The target is a chitin-binding type-2 domain-containing protein: MRSFNLFAVLSYSVLAVAFTCPKEDIMRTKCMGPKDCLYPNPDNCETFIHCEVNADGVSGRPTVKKCPADLLWNDEKKWCDWPRYSTCPPCSAE

The starting design is a 65-residue minibinder: GLRPPSPEEEKMMLKTVEANAEMYKPYLSEKEREELLEEIRQMFKERGFLLPEYILRKVEEILNQ

Folding the sequences together gives this model.
């Protein structure tokens, strides 16, 4: 039986979030509003970044969230929206 | 002028409001639920649509579960 060297291929998706949650936004809003602490993911229009306030009350932990049903992020509305109304920078829809 | 959505537009509207109601539900006070409903009404107006009333009822059902 030949050995398979698949471990290198399967390991490439470990890095998930490099976003640093803006401390100013967290300190001003405490992420208490429904539109607070939501940001675009420049790498993927089908996702957005949600920052949750850490126990220290001043820093945040970023999480990538996926828009359902192939919706795209609309950063003006802070919604997952249909593509025509999305604000994703790589999708220049003139 | 406002117009009714086509069947395809109506499906996309419903998917959009259901997804966002589910996403926001854990974070909304009772006052903020009313604000979300008003924002949905305003969004459809801004896009030139007559709002199908049952769409708002679906959102209310989700938010009040």
């Amino acid at each position: 039986m030949r050995s398979f060297n698949l471990f290198a291929v399967l390991s490439y998706s470990v890095l998930a979030v490099a976003f640093t949650c803006p401390k100013e936004d967290i300190m001003r809003t405490k992420c208490m509003g429904p539109k607070d602490c939501l940001y675009p993911n420049p790498d993927n229009c089908e996702t957005f970044i949600h920052c949750e306030v850490n126990a220290d009350g001043v820093s945040g932990r970023p999480t990538v969230k996926k828009c359902p049903a192939d919706l795209l992020w609309n950063d003006e509305k802070k919604w997952c929206d249909w593509p025509r109304y999305s604000t994703c920078p790589p999708c220049s829809a003139e | 002028g406002l117009r009714p959505p086509s069947p395809e537009e109506e499906k996309m509207m419903l998917k959009t409001v259901e997804a966002n109601a589910e996403m926001y539900k854990p974070y909304l006070s009772e006052k903020e639920r009313e604000e979300l409903l008003e924002e949905i009404r305003q969004m459809f107006k801004e896009r030139g649509f007559l709002l199908p009333e049952y769409i708002l009822r679906k959102v209310e059902e989700i938010l009040n579960q």

The site on the target is mostly strands and loops. It offers aromatic rings (Phe48, Trp79, Trp82, Tyr85), prolines (Pro34, Pro68) and charged side chains (Lys35, Lys77, Asp81), which the binder meets with its first two helices and adjoining loops. Every structure and verdict here comes from computation, with nothing measured at the bench.

Each mutant is made from the best design so far, called the reference, and compared with it. All edits are to the binder.

Binding-wise, the p.Glu46Asp mutant is predicted to be about unchanged. In helix 2, the binder's Glu46 forms a salt bridge with target Lys77, while the shorter aspartate makes no lasting contact. The bridge seems to contribute little, and the starting design remains the reference.

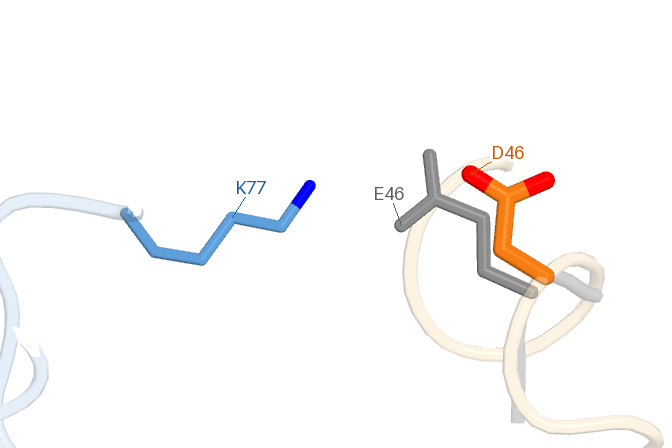
The p.Glu46Asp edit beside target Lys77, with the old side chain in gray, the new one in orange and the target in blue. The close-ups each come from a single predicted structure, whose polar contacts are dashed; the discussion ignores those that don't recur across predictions.

Introducing p.Met23Ile and p.Tyr24Trp is expected to leave binding roughly intact. In helix 1, Ile23 keeps methionine's contact with target Phe48 and adds Pro68. Binder position 24 gives up target Pro34 and a hydrogen bond to the Lys78 backbone to lean on Trp79, while binder Tyr27 picks up target His50. Gains and losses may cancel, and neither edit is kept.

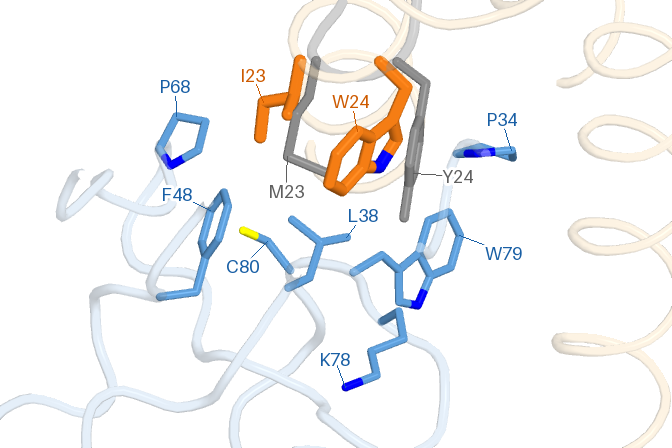
The p.Met23Ile and p.Tyr24Trp edits among target Pro34, Phe48, Pro68, Lys78 and Trp79.

The pair p.Arg47Phe and p.Phe49Trp is a large predicted loss for binding. In the reference, the binder's Arg47 reaches from helix 2 to form a salt bridge with target Asp81 and lie against Tyr85, and its loop residue Phe49 touches target Trp82. The mutant cannot be placed reliably on the target. Losing the charge could explain that, as could the bulkier ring at position 49.

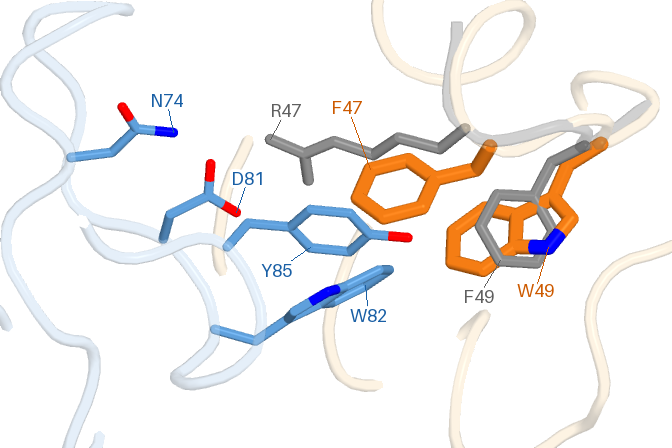
The p.Arg47Phe and p.Phe49Trp edits, laid onto the reference pose near target Asp81, Trp82 and Tyr85.

For the mutant with p.Thr16Ile and p.Ala19Met, the computed strength of binding shrinks. Both helix 1 positions gain contacts: Ile16 settles against target Leu71 and Asp81, which threonine only grazes, and Met19 adds target Cys80 to alanine's contact with Pro68. However, binder Asn20 loses its hydrogen bond to the target's Cys80 backbone. The added bulk may disturb the local fit.

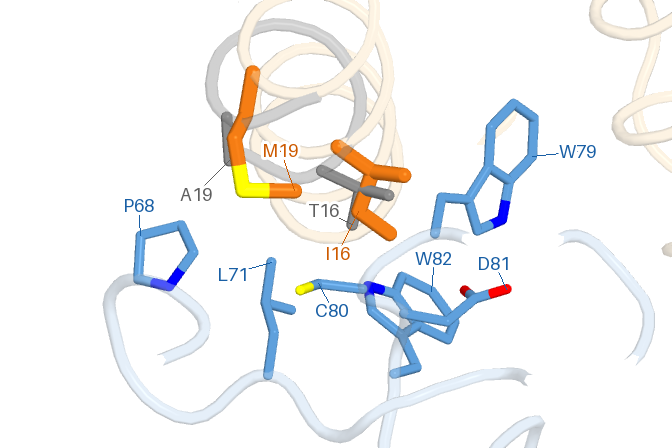
The p.Thr16Ile and p.Ala19Met edits with target Pro68, Leu71, Cys80 and Asp81.

In predicted binding, the mutant with p.Val17Glu and p.Arg47Val is severely impaired. No dependable bound arrangement emerges. The binder's Val17, in helix 1, has no stable contact to lose, so suspicion falls on position 47, where valine cannot pair with target Asp81. An effect of the new glutamate on the binder itself remains possible.

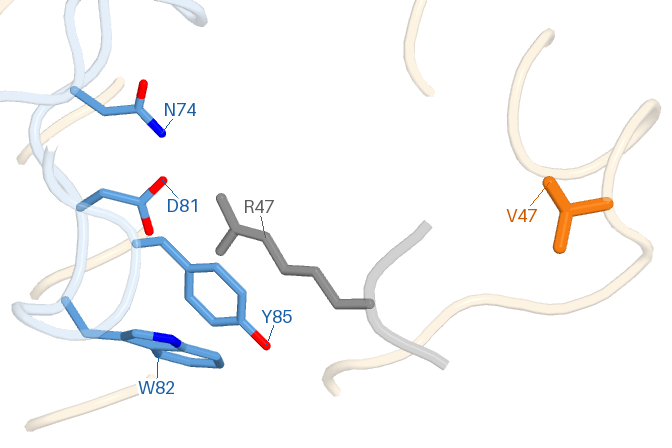
The p.Arg47Val edit, superimposed on the reference pose with target Asn74, Asp81, Trp82 and Tyr85.

Introducing p.Glu39Gln with p.Arg47Val is predicted to lower binding sharply. These helix 2 edits remove the charges that pair binder Glu39 with target Lys35 and binder Arg47 with target Asp81. The mutant's position on the target is uncertain, and the two effects cannot be separated.

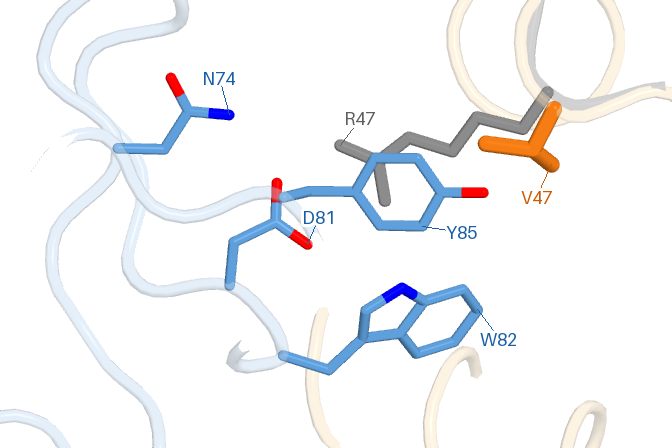
The p.Arg47Val edit facing target Asp81 and Tyr85, overlaid on the reference pose.

Combining p.Glu46Gly and p.Arg47Val is a heavy loss for modelled binding, with no trustworthy complex to inspect. The salt bridges to target Lys77 and Asp81 both become impossible. Since the first looks dispensable from p.Glu46Asp, the missing arginine is the likelier cause, although glycine may also loosen helix 2.

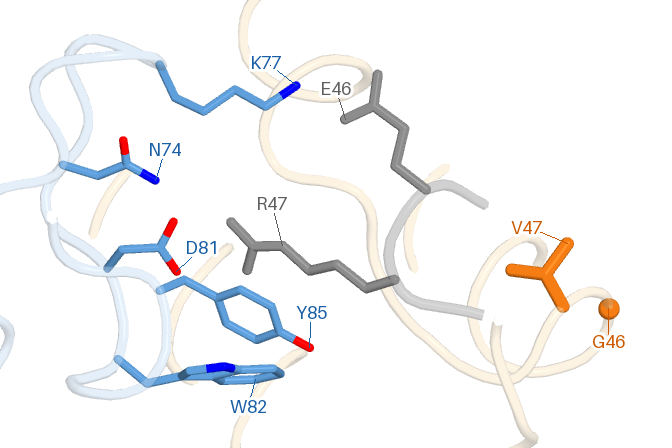
The p.Glu46Gly and p.Arg47Val edits, placed on the reference pose near target Lys77, Asp81 and Tyr85.

With p.Asn20Arg and p.Arg47Tyr, predicted binding weakens. Binder position 20 stays against target Trp79, but its backbone hydrogen bond partner shifts from Cys80 to Lys78, and its new positive charge sits close to target Lys35. Binder Tyr47 touches target Asp81 and Tyr85 and replaces the salt bridge with a hydrogen bond. Charge repulsion and the lost bridge probably cost something, while the tyrosine hydroxyl may soften the fall.

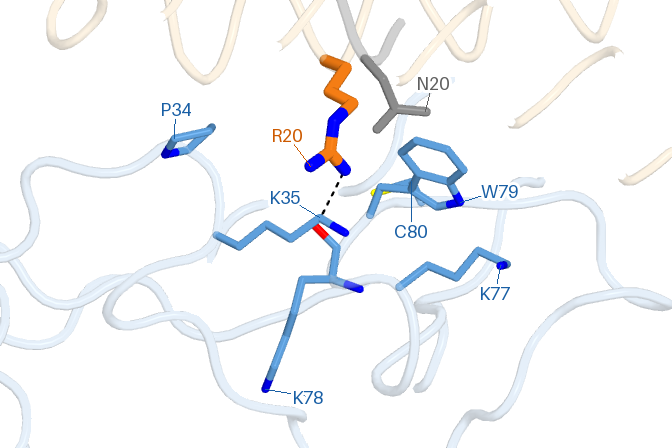
The p.Asn20Arg edit among target Lys35, Lys78, Trp79 and Cys80.

Binding-wise, the mutant with p.Ala19Ser and p.Leu37Phe is predicted to be improved. The edited residues' own contacts do not explain why: Ser19 touches target Pro68 as alanine does, and position 37, in helix 2, has no steady partner before or after.

The changes appear elsewhere. Binder Lys15 gains a hydrogen bond to the target's Ala69 backbone and a contact with Leu71, binder Thr16 bonds to the target's Trp82 backbone, and binder Ile40 leaves target Trp79. Helix 1 may be seated a little differently. Both edits enter the reference.

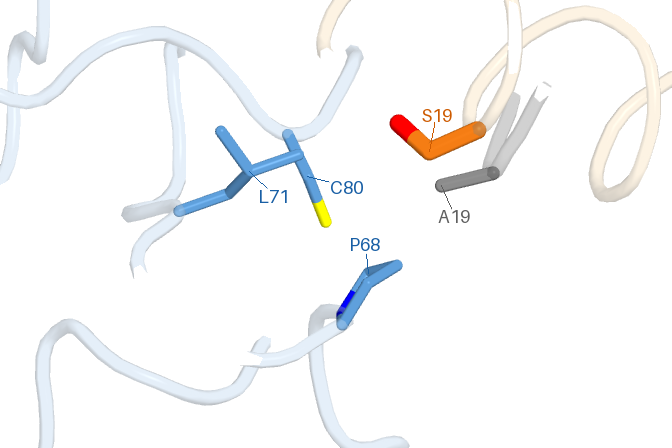
The p.Ala19Ser edit next to target Pro68, Leu71 and Cys80.

Introducing p.Met43Val is expected to raise binding to the target. In helix 2, methionine rests on target Trp79, whereas valine touches both Trp79 and Lys77. Binder Glu39 loses its contact with that tryptophan. As a lone edit, this one earns the credit, perhaps because a compact, branched side chain fits here better than a long, flexible one. Val43 is carried forward.

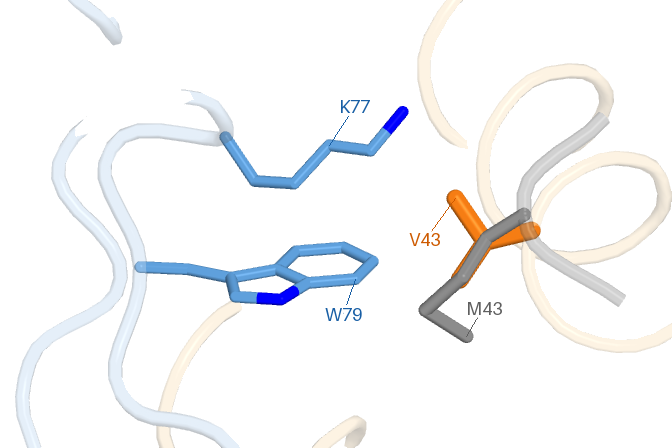
The p.Met43Val edit with target Lys77 and Trp79.

The pair p.Ile40Val and p.Val43Met is a computed loss for binding. Binder Ile40 touches target Trp79 again in the current reference, and the shorter valine no longer holds that contact. Restoring Met43 gives up target Lys77, although binder Glu39 returns to target Trp79. Undoing the previous gain may be explanation enough, so the cost of shortening position 40 is unclear.

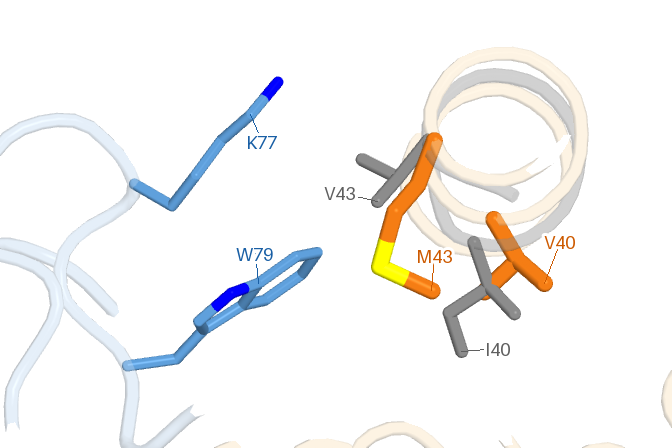
The p.Ile40Val and p.Val43Met edits beside target Lys77 and Trp79.

For the mutant with p.Glu9Met and p.Tyr24Ile, the predicted strength of binding shrinks greatly. In this reference, binder Tyr24 lies against target Pro34, Lys35 and Trp79, and hydrogen bonds to Lys35 and the Lys78 backbone. Isoleucine keeps only Pro34.

Earlier in helix 1, Met9 merely brushes target Trp82, where glutamate makes fuller contact. Binder Lys15 trades its hydrogen bond to target Ala69 for simple packing and loses a salt bridge to target Asp70. The missing ring and hydroxyl at position 24 are a plausible cause, though either edit could contribute.

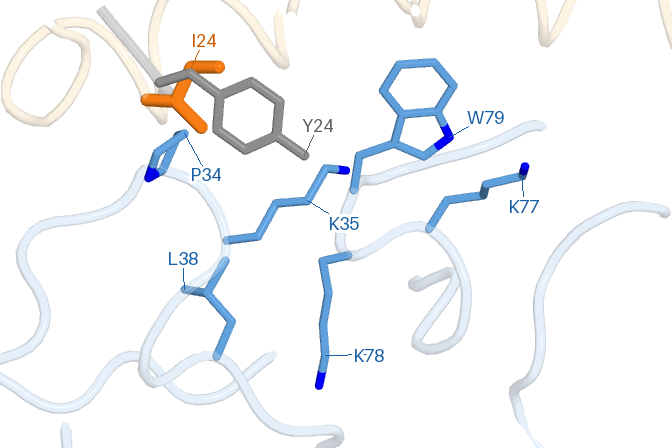
The p.Tyr24Ile edit among target Pro34, Lys35, Lys78 and Trp79.

In modelled binding, the mutant with p.Ser19Met and p.Glu39Ala is badly impaired, and it finds no convincing seat on the target. Alanine cannot keep the salt bridge to target Lys35, and methionine may crowd the space by target Pro68. That would fit the earlier setback with binder Met19, though neither mutant isolates it.

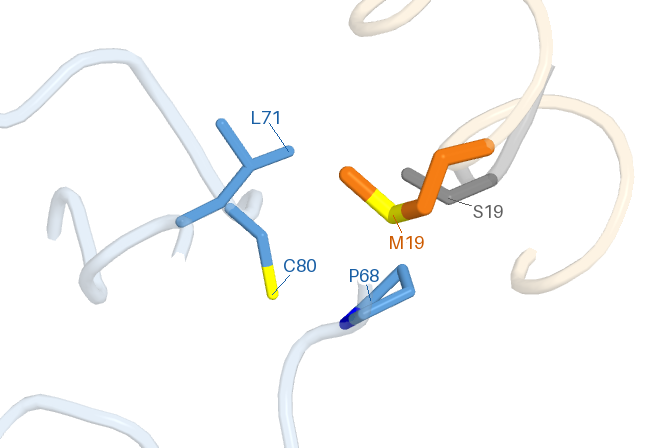
The p.Ser19Met edit near target Pro68, Leu71 and Cys80.

Introducing p.Thr16Ile and p.Asn20Met is predicted to raise binding. Binder position 16 exchanges a hydrogen bond to target Trp82 for packing against Leu71, Asp81 and Trp82. Binder Met20 stays on target Trp79 without asparagine's bond to the Cys80 backbone. Around them, binder Met23, Tyr27 and Glu39 gain target Trp73, Met32 and Trp79 respectively, while binder Tyr24 lets go of Trp79.

Nonpolar side chains seem to suit this tryptophan-rich patch, and both edits are kept. The earlier loss with Ile16 may therefore reflect its pairing with Met19, or an asparagine left without its hydrogen bond.

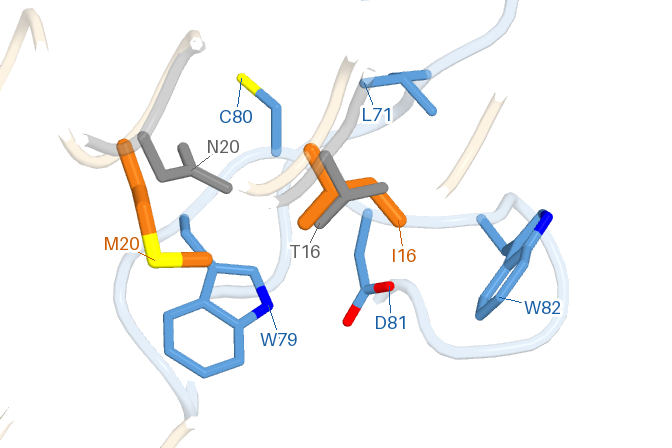
The p.Thr16Ile and p.Asn20Met edits with target Leu71, Trp79, Cys80, Asp81 and Trp82.

Together, p.Ile16Tyr and p.Arg47Val are a major predicted loss for binding. The bound arrangement is too uncertain to read contacts from. Tyrosine may be too large for isoleucine's place against target Leu71, Asp81 and Trp82, but every mutant with binder Val47 fares this poorly, so little can be pinned on position 16.

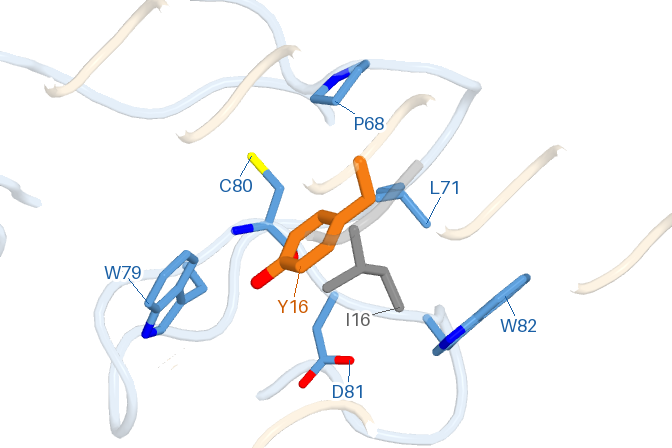
The p.Ile16Tyr edit beside target Leu71, Asp81 and Trp82.

With p.Glu32Pro and p.Arg47Glu, the computed strength of binding falls steeply. Binder Glu47 finds a salt bridge to target Arg84, a hydrogen bond to Tyr85 and contacts with Trp82 and Tyr85, but the pairing with Asp81 is gone. In helix 2, Pro32 loses glutamate's contact with target Pro34.

Binder Lys31 takes up that target proline and binder Glu46 pairs with target Lys77, yet binder Met23 loses target Leu38, and binder Tyr24 loses its packing against target Lys35 and its bond to the Lys78 backbone. The new contacts apparently cannot replace the old ones.

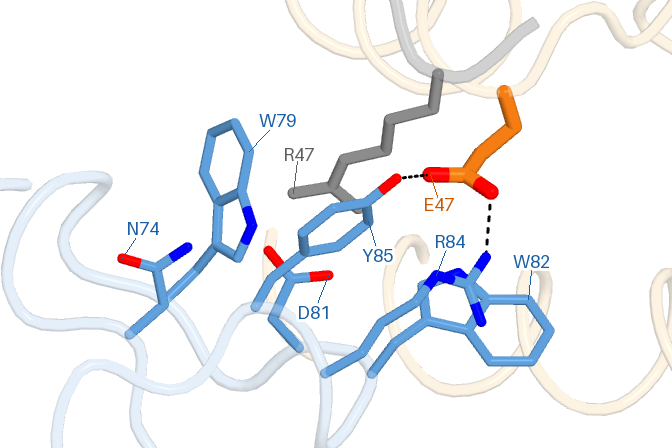
The p.Arg47Glu edit among target Asp81, Trp82, Arg84 and Tyr85.

Binding-wise, the mutant with p.Glu32Pro and p.Arg47Ile is predicted to be strongly impaired, with no credible placement on the target. Isoleucine has no charge to offer target Asp81. Proline may add to the damage by reshaping the binder's backbone near target Pro34.

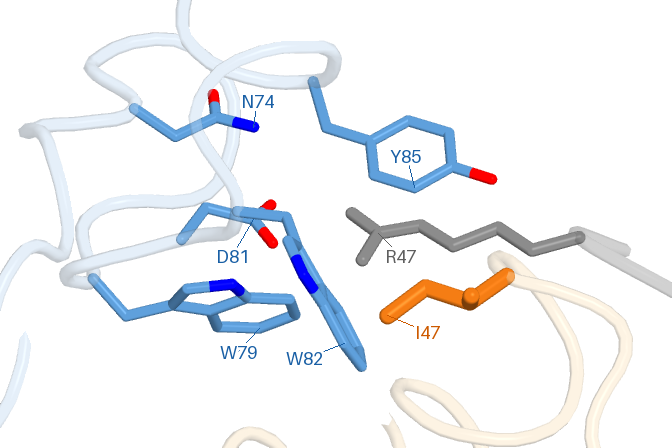
The p.Arg47Ile edit, laid onto the reference pose near target Asp81, Trp82 and Tyr85.

Introducing p.Ile16Ala and p.Glu39Ser is expected to lower binding substantially. Binder Ala16 only skims target Leu71 and Cys80, abandoning isoleucine's broader packing. Binder Ser39 hardly reaches target Lys35, losing both the salt bridge and the Trp79 contact. Binder Glu32 and Phe44 also come away from target Pro34 and Trp82, though binder Glu46 pairs with target Lys77. Both new side chains appear too short to fill their places.

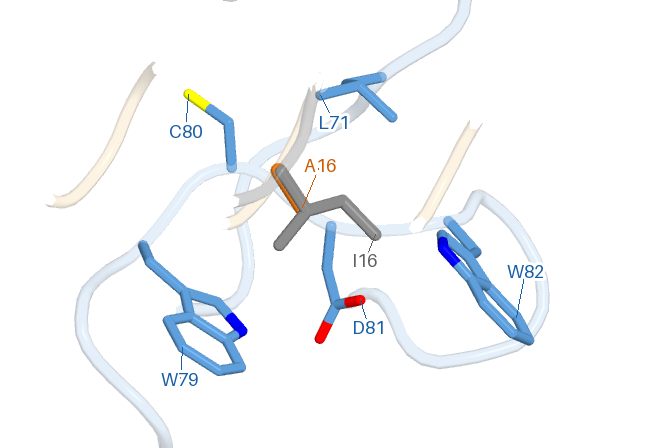
The p.Ile16Ala edit with target Leu71, Cys80, Asp81 and Trp82.

The best design overall carries p.Thr16Ile, p.Ala19Ser, p.Asn20Met, p.Leu37Phe and p.Met43Val. Its predicted binding is far better than the starting design's, and its interface is modelled with confidence.

Its sequence is: GLRPPSPEEEKMMLKIVESMAEMYKPYLSEKEREELFEEIRQVFKERGFLLPEYILRKVEEILNQ

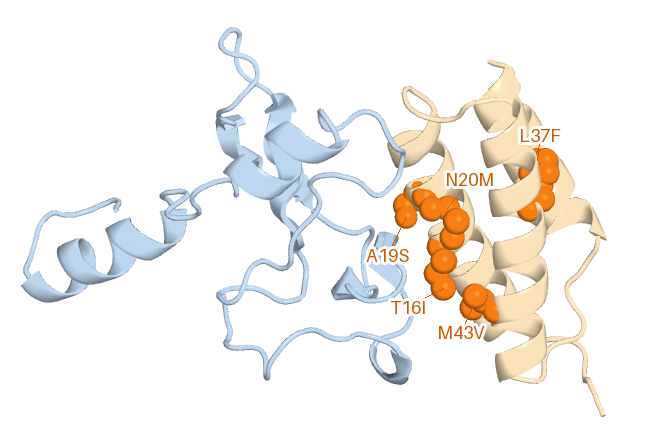
The whole final complex, with the target in pale blue, the binder in pale orange and the side chains that differ from the start as orange spheres.

For this target, the predictions favor a binder that covers the exposed tryptophans with well-sized nonpolar side chains. On helix 1, that means Ile16 against target Leu71 and Trp82 together with Met20 against target Trp79. On helix 2, it means a compact Val43 against target Lys77 and Trp79, the only gain traced to a single edit. Binder Met12, Met13, Phe44 and Phe49 also gather around target Trp82, and a hydrophobic residue at binder position 23 covers target Phe48.

Around that core, they favor binder Arg47 paired with target Asp81. Every mutant replacing it does worse, though always with a second edit present. With the same caution, they favor an aromatic ring at binder position 24, a small residue at 19 beside target Pro68, and glutamate at 39 opposite target Lys35. The salt bridge from binder position 46 looks optional, and the role of binder Phe37 is unresolved.

The changes to avoid, as far as paired edits can tell, are removing the binder's charge at 47 or 39, adding bulk at 19, trimming 16 to alanine, losing the ring at 24, putting proline at 32, and placing a positive charge at 20 next to target Lys35.